# Shaping a minibinder against a Hymenobacter T9SS sorting domain protein

The target is a T9SS type A sorting domain-containing protein from Hymenobacter, and the sequence used here may be just one domain of it.

Target sequence: MAISVVLTGPAAHAQEPPPLAEVSVYPNPAHIRATVQVPAVAGATRATITLTDAQGTVVFEQPVSLTEAGGTAEVPLLGRTPGLYRVQVQAGDQRVARPLKVE

Starting 65-residue minibinder: QEESKYFSGMSAKAFRALMRKRVPEVVEMFKQGEISEEMLQITMSTFLSKQREIFIKLFLKELAQ

Predicted structure:
Amino acid sequence: MAISVVLTGPAAHAQEPPPLAEVSVYPNPAHIRATVQVPAVAGATRATITLTDAQGTVVFEQPVSLTEAGGTAEVPLLGRTPGLYRVQVQAGDQRVARPLKVE
Amino acid sequence: QEESKYFSGMSAKAFRALMRKRVPEVVEMFKQGEISEEMLQITMSTFLSKQREIFIKLFLKELAQ
């Protein structure tokens, strides 16, 4: 009904960013391995990292344990055909994807 | 005869050429603790059998330097 409460604190909207929007993948480009940093996700103790090639084929998949500090995973890239890949992270009901250029 | 679940489509010739360039860096990362033995095993699990043999040979040769 009334929505005026939403305007009481601009900082209140900034305190809860979408959790997986903070996923980072580096280095990019990469050629040996990439590090995936996953933020903490309320109610999730695991994330799934999926590496997909330009044709949509899953070429690597790995679980990551999540704590209140989030989690980190290493994705093996050595020997993969150079090109554009996609790193997908899923935790709980949230999912994001990040481009990863492999050289 | 078993293909890796995480198929790598590079030919053996192309793979060897690439590994000659990459293995020195991989060995240095290993010596510096920037890549673990566990991570090397995961990486090798993405190789075809022939690729794994190529990598291991070059890796051990470089490590012994």

The site on the target combines strand residues (R33, V58's neighbors V59 to Q62, and E74 to P76) with loop residues (H31, I32, V58, and L78 to P82). The starting binder lays helix 1 along target H31 to R33, L78 and G79, and helix 2 across target F60 and E74 to L78.

Nothing here is measured: all structures and effects are computed predictions. Substitutions are always in the binder. Each mutant is built on and compared with the working design, the best so far, and only an improvement is carried forward.

## 1. R22D + M39F

The calculation favors R22D + M39F, which becomes the working design. In helix 1, R22 rests against target H31 and L78 and hydrogen bonds to the target's E103 backbone. D22 gives up that bond but forms one to H31. In helix 2, F39 keeps methionine's contacts with target E74, V75 and P76 and adds R33, as does binder I35. An aromatic ring is a good partner for arginine, but neither substitution can be credited alone.

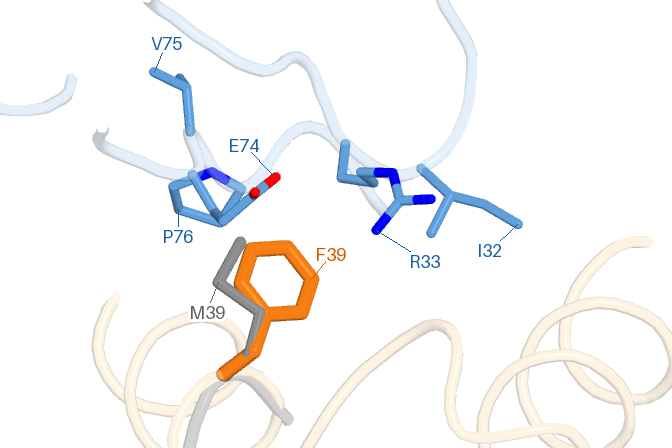
M39F beside target R33, E74, V75 and P76, with the old side chain gray, the new one orange and target residues blue. Here and below, any dashes link polar atoms that lie close in one sampled model; the text follows the consensus of the predictions, so the two can differ.

## 2. K5V + D22S

Predicted binding is weaker with K5V + D22S. Loop residue K5 only grazes target V58, and valine makes no lasting contact. The shorter S22 loses the hydrogen bond to target H31 and most of its contact with L78, which seems the likelier cause.

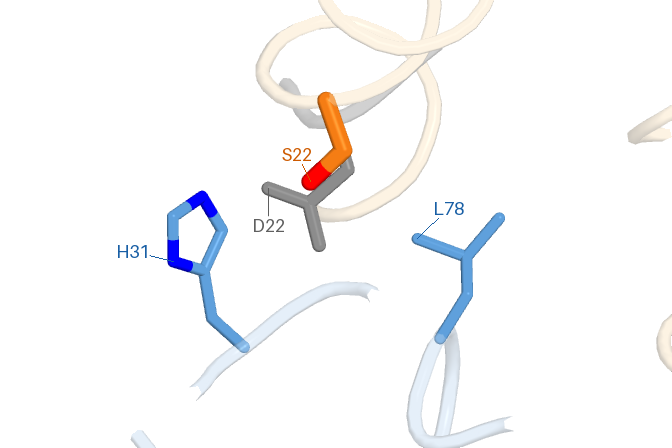
D22S with target H31 and L78.

## 3. I42V + T43A

I42V + T43A leaves predicted binding about the same. Both side chains shrink in helix 2. V42 still covers target F60 and P76, while A43 only brushes the P76 and L78 that threonine packs against. This face apparently tolerates some trimming.

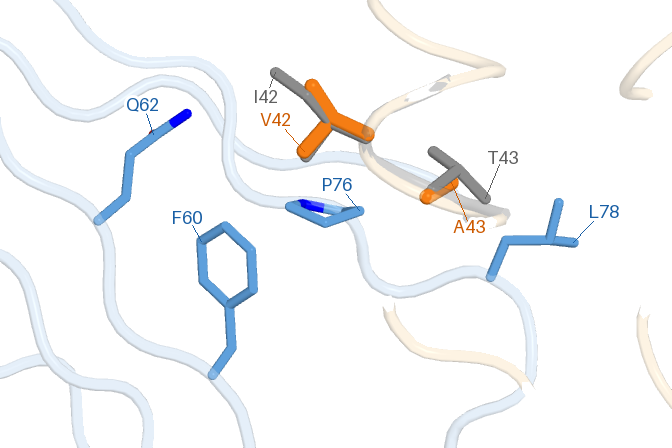
I42V and T43A with target F60, P76 and L78.

## 4. T46F + R52Y

T46F + R52Y is expected to reduce affinity sharply. In helix 2, F46 adds target P76 to threonine's contact with F60, but binder I42 loses both, and D22 loses its bond to target H31. Position 52, in helix 3, has no stable contact either way. The large ring may be displacing its neighbor, a loss that new contacts elsewhere with target G79 and T81 do not offset.

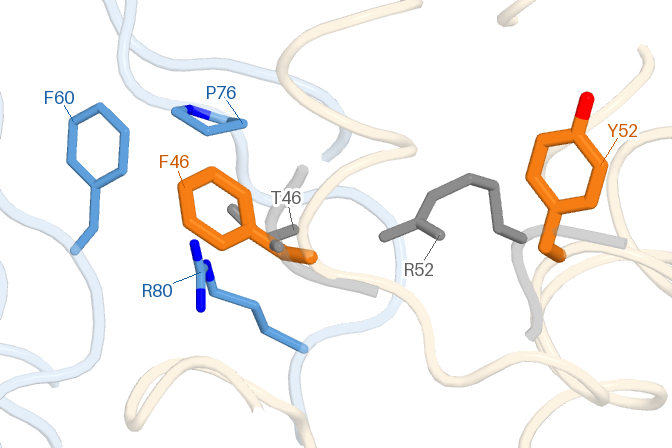
T46F and R52Y with target F60, P76 and R80.

## 5. D22T + F39Y

The calculation strongly disfavors D22T + F39Y and finds no reliable binding arrangement. Threonine removes the carboxylate that bonds to target H31, and tyrosine adds a hydroxyl to the ring lying against target R33 and E74 to P76. Either could be responsible.

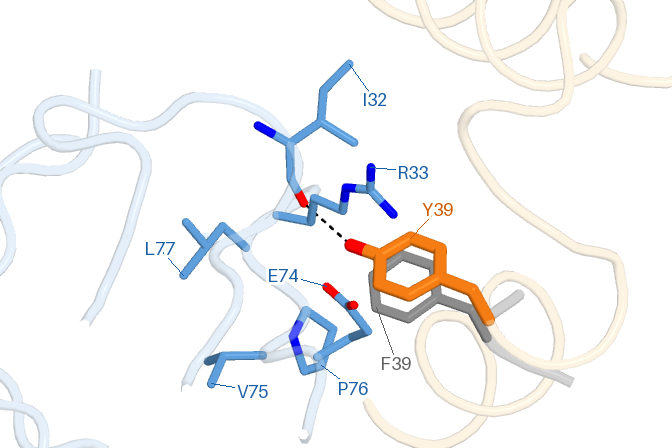
F39Y with target I32, R33 and E74 to L77.

## 6. F7G + F39M

Predicted affinity hardly moves with F7G + F39M. Glycine removes a loop side chain that only skims target V59 and R80. M39 retains target E74 and P76 but not R33 or V75, and binder M29 and I35 also leave R33. The ring at 39 thus seems dispensable, unless F7G compensates for its loss.

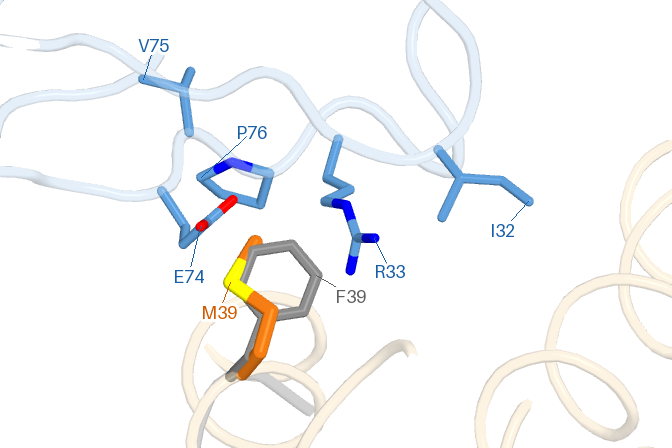
F39M with target R33, E74, V75 and P76.

## 7. D22R + L60K

The calculation is indifferent to D22R + L60K. Arginine trades the hydrogen bond to target H31 for packing against it, keeps L78, and regains the bond to the E103 backbone. Binder position 60, in helix 3, stays off the interface. Opposite charges at 22 appear to serve about equally well.

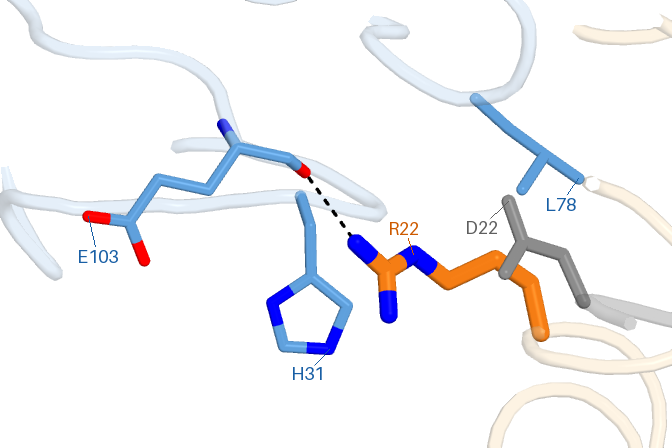
D22R with target H31, L78 and E103.

## 8. S8V + D22N

S8V + D22N is expected to reduce affinity. V8 gives the binder loop a contact with target G79 that serine lacks here. N22 still touches target L78 but makes no bond to H31, despite matching aspartate in size. As with serine at 22, losing H31 is a plausible cause.

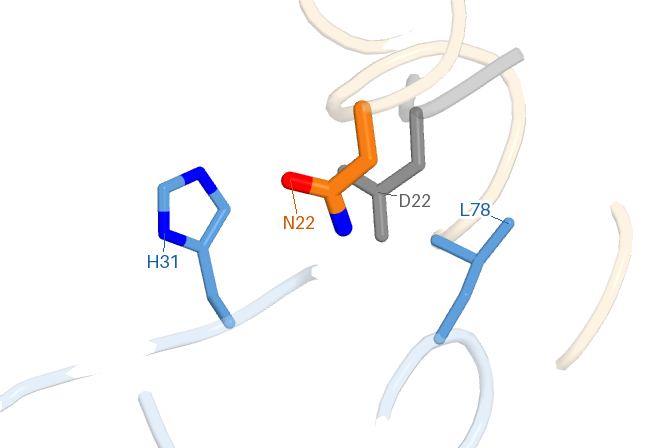
D22N with target H31 and L78.

## 9. L18M + E25P

With L18M + E25P, predicted binding is essentially unchanged. In helix 1, methionine sits on target G79 just as leucine does, while P25 keeps only a trace of glutamate's contact with target I32. Proline often disrupts helices, yet this pair carries no evident net cost.

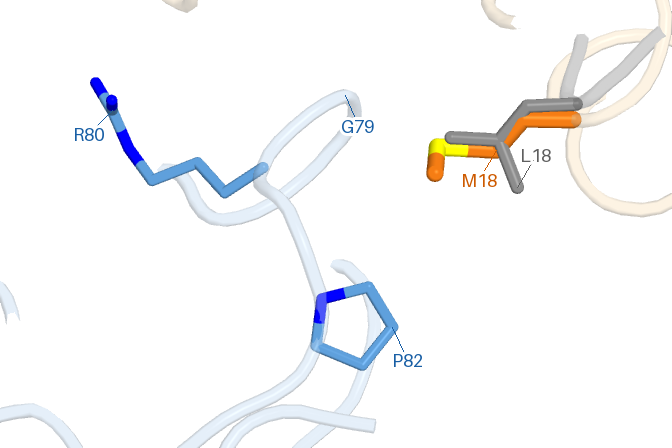
L18M with target G79, R80 and P82.

## 10. K21L + E34K

Predicted binding is much weaker for K21L + E34K, with no dependable model of the complex. K21, in helix 1, has no persistent target contact, whereas loop residue E34 hydrogen bonds through its backbone to target R33. Lysine could keep such a bond, but its positive charge may be repelled by the arginine. An effect of K21L cannot be excluded.

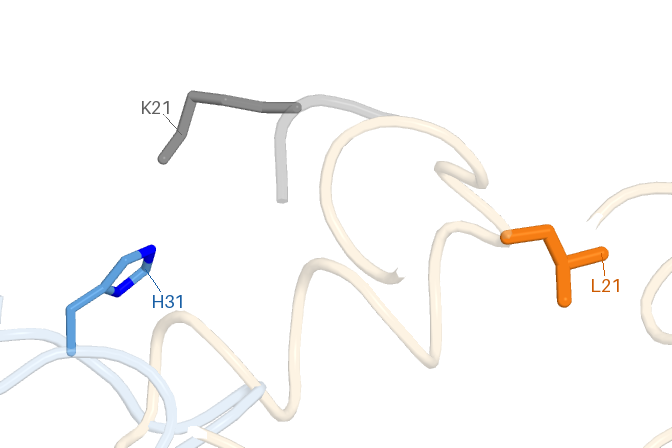
K21L near target H31, with the mutant superimposed on the working design's pose.

## 11. S8N + F47M

S8N + F47M is disfavored by the calculation. Neither residue at 8 holds a target contact, and M47, in the loop after helix 2, meets target L78 as phenylalanine does. Elsewhere, binder M10 and F15 gain target T81 and G79, while D22 loses its bond to H31. The binder may be shifting slightly at that bond's expense.

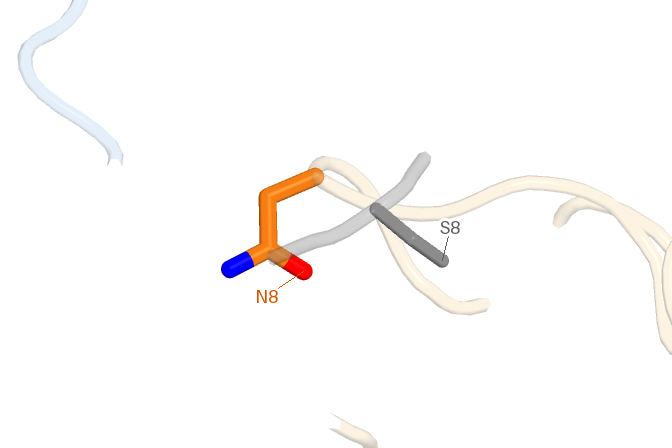
S8N, with the old binder superimposed on the new pose and no target residue close enough to draw.

## 12. F15V + L18F

F15V + L18F is expected to reduce affinity greatly, and no convincing complex emerges. Both positions lie in helix 1 by target G79, which F15 grazes and L18 packs against. Glycine exposes the target's backbone to close approach, and a rigid ring at 18 may fit it poorly, although the smaller V15 could also contribute.

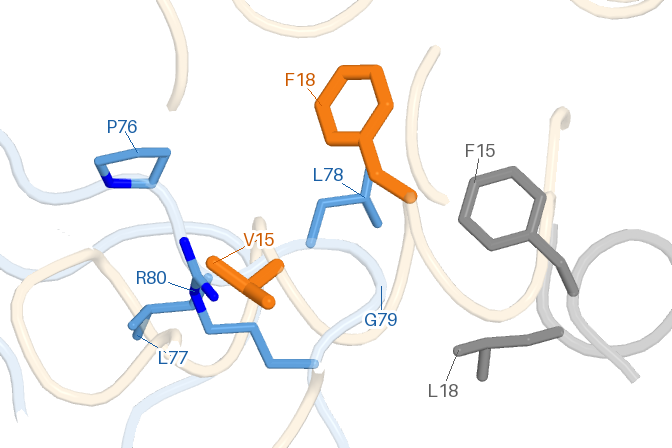
L18F and F15V near target L78, G79 and R80, with the mutant superimposed on the working design's pose.

## 13. D22R + E28S

No clear change in predicted affinity follows from D22R + E28S. R22 again lies against target H31 and L78 and bonds to the E103 backbone, and binder E25 now touches H31 too. Position 28 in helix 1 stays clear of the target. This reinforces arginine and aspartate as alternatives at 22.

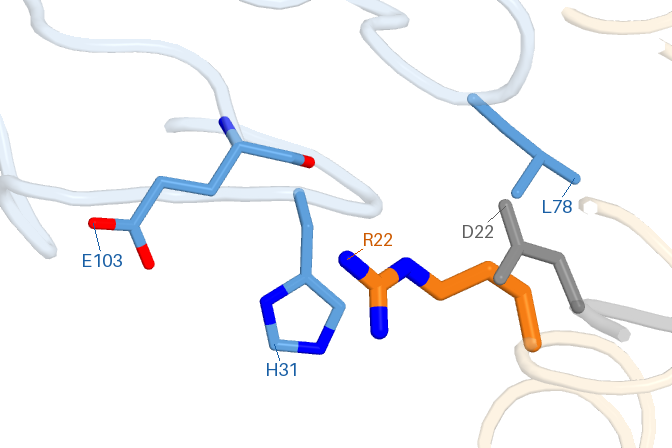
D22R with target H31, L78 and E103.

## 14. E25S + M29V

The calculation heavily disfavors E25S + M29V and cannot place the binder with confidence. In the working design, E25 leans on target I32, and M29 spans I32 and R33. Shortening both probably uncovers this patch. Since proline is tolerated at 25 in mutant 9, M29V is the stronger suspect, though it is not tested alone.

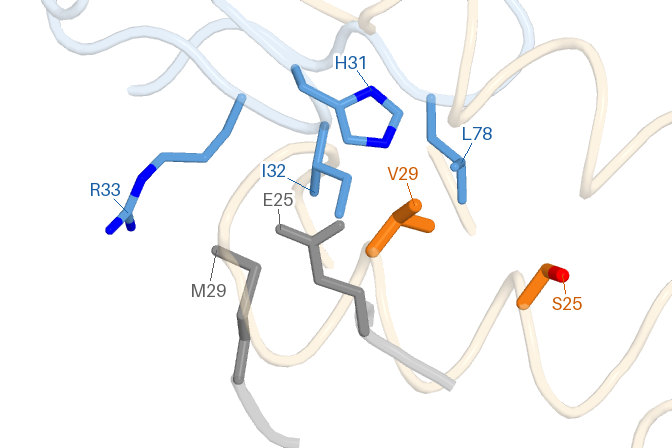
M29V and E25S near target H31, I32 and R33, with the mutant superimposed on the working design's pose.

## 15. F15L + L18F

Predicted binding is far weaker with F15L + L18F. L15 loses phenylalanine's faint contact with target G79. F18 reaches target L78 as well as G79, but binder M19 loses L78, so the ring may be disturbing existing packing.

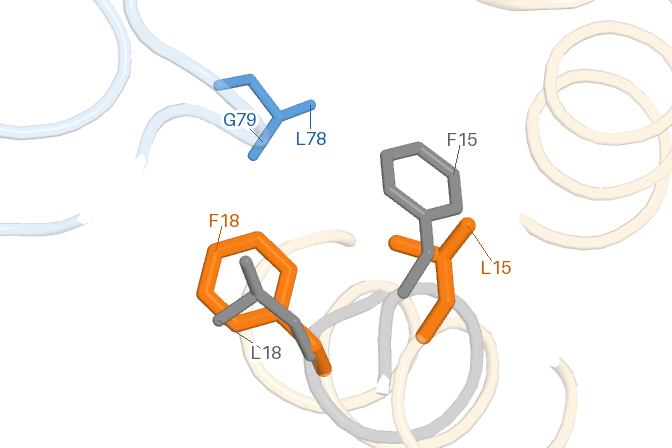
L18F and F15L with target L78 and G79.

## 16. L18F + K21Q

L18F + K21Q is strongly disfavored by the calculation. F18 fails to keep leucine's contact with target G79, and position 21 has no regular contact before or after. Three mutants with different partner substitutions now share L18F and a large predicted loss, which points to the ring.

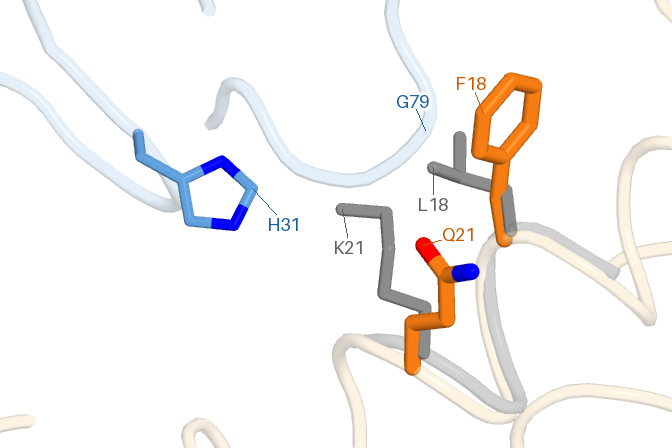
L18F and K21Q with target H31 and G79.

## 17. F7S + L18M

F7S + L18M is expected to enhance affinity and becomes the working design. S7 drops phenylalanine's marginal contacts with target V59 and R80, and the flexible M18 preserves packing on G79. The contacts do not explain the gain. Serine may suit this loop better than a largely unused hydrophobic ring, but L18M, neutral when paired with E25P, could also contribute.

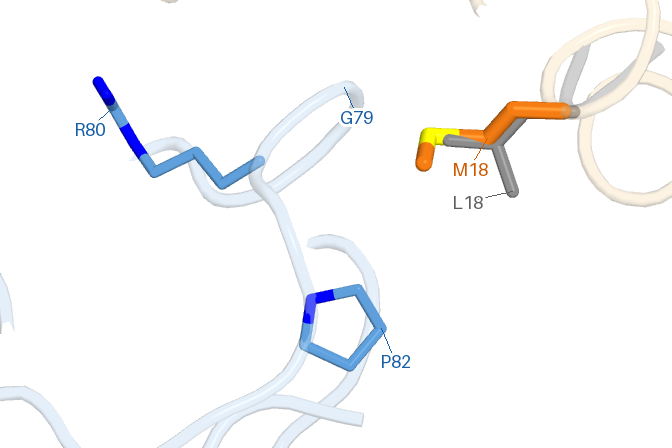
L18M with target G79, R80 and P82.

## 18. S8T + K50R

S8T + K50R makes little difference to predicted binding. The loop swaps serine's glancing contact with target G79 for an equally light one between threonine and target T81. Position 50, in helix 3, keeps its charge and remains off the interface.

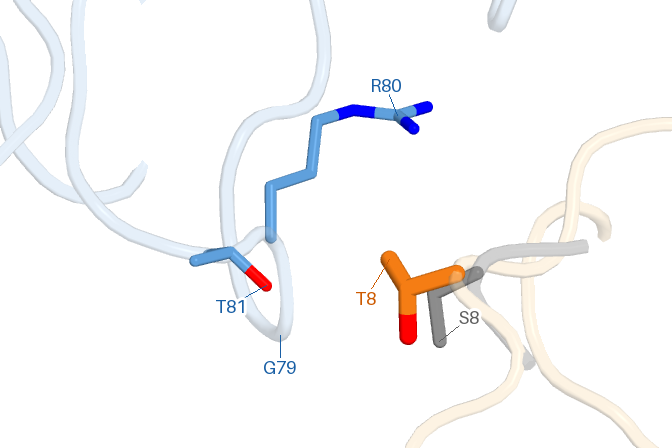
S8T with target G79, R80 and T81.

## 19. S8T + Q32N

The calculation rates S8T + Q32N about level with the working design. This time T8 loses the light touch on target G79 without replacing it, and binder position 32, in helix 1, has no sustained contact in either form. Both changes appear peripheral.

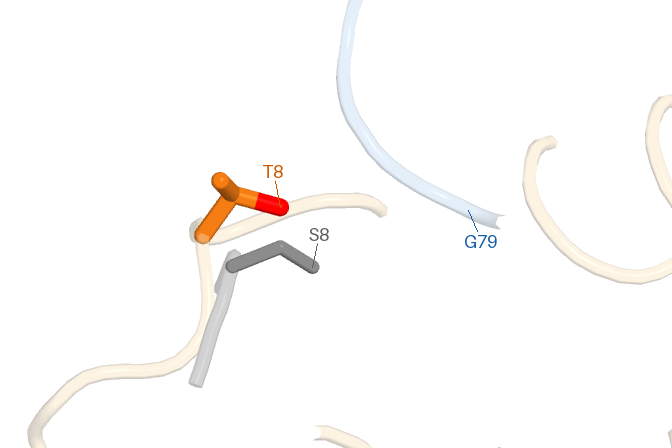
S8T with target G79.

## The final design and what the target asks of a binder

The best design is mutant 17, which carries F7S + L18M + R22D + M39F. Its interface is modelled with confidence, and its predicted binding is far stronger than that of the starting design.

Final sequence: QEESKYSSGMSAKAFRAMMRKDVPEVVEMFKQGEISEEFLQITMSTFLSKQREIFIKLFLKELAQ

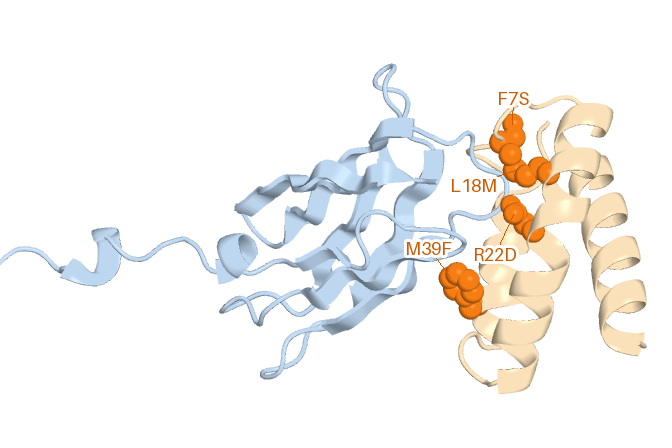
The final complex, with the target pale blue, the binder pale orange and side chains that differ from the start as orange spheres.

The predictions favor a largely nonpolar binding face with polar contacts at its edge. Target L78 is the hub, surrounded by binder M19, D22, V26, T43, F47 and F55. Binder Y6, I42 and T46 cover target F60, and modest side chains suffice at 42 and 43. Position 39 takes phenylalanine or methionine over target E74 and P76. Binder V26 and the long M29 cover target I32, while M29, E34, I35 and F39 gather around R33.

At binder position 22, the calculation prefers a side chain that engages target H31, either aspartate by hydrogen bonding or arginine by packing. At 18, it favors leucine or methionine against target G79, and position 7 can be small and polar.

The clearest thing to avoid is phenylalanine at 18. With less certainty, because each comes paired with another substitution, the predictions also argue against serine, asparagine or threonine at 22, a bulky ring at 46, tyrosine at 39, methionine at 47, lysine at 34, and shortening 25 and 29 together.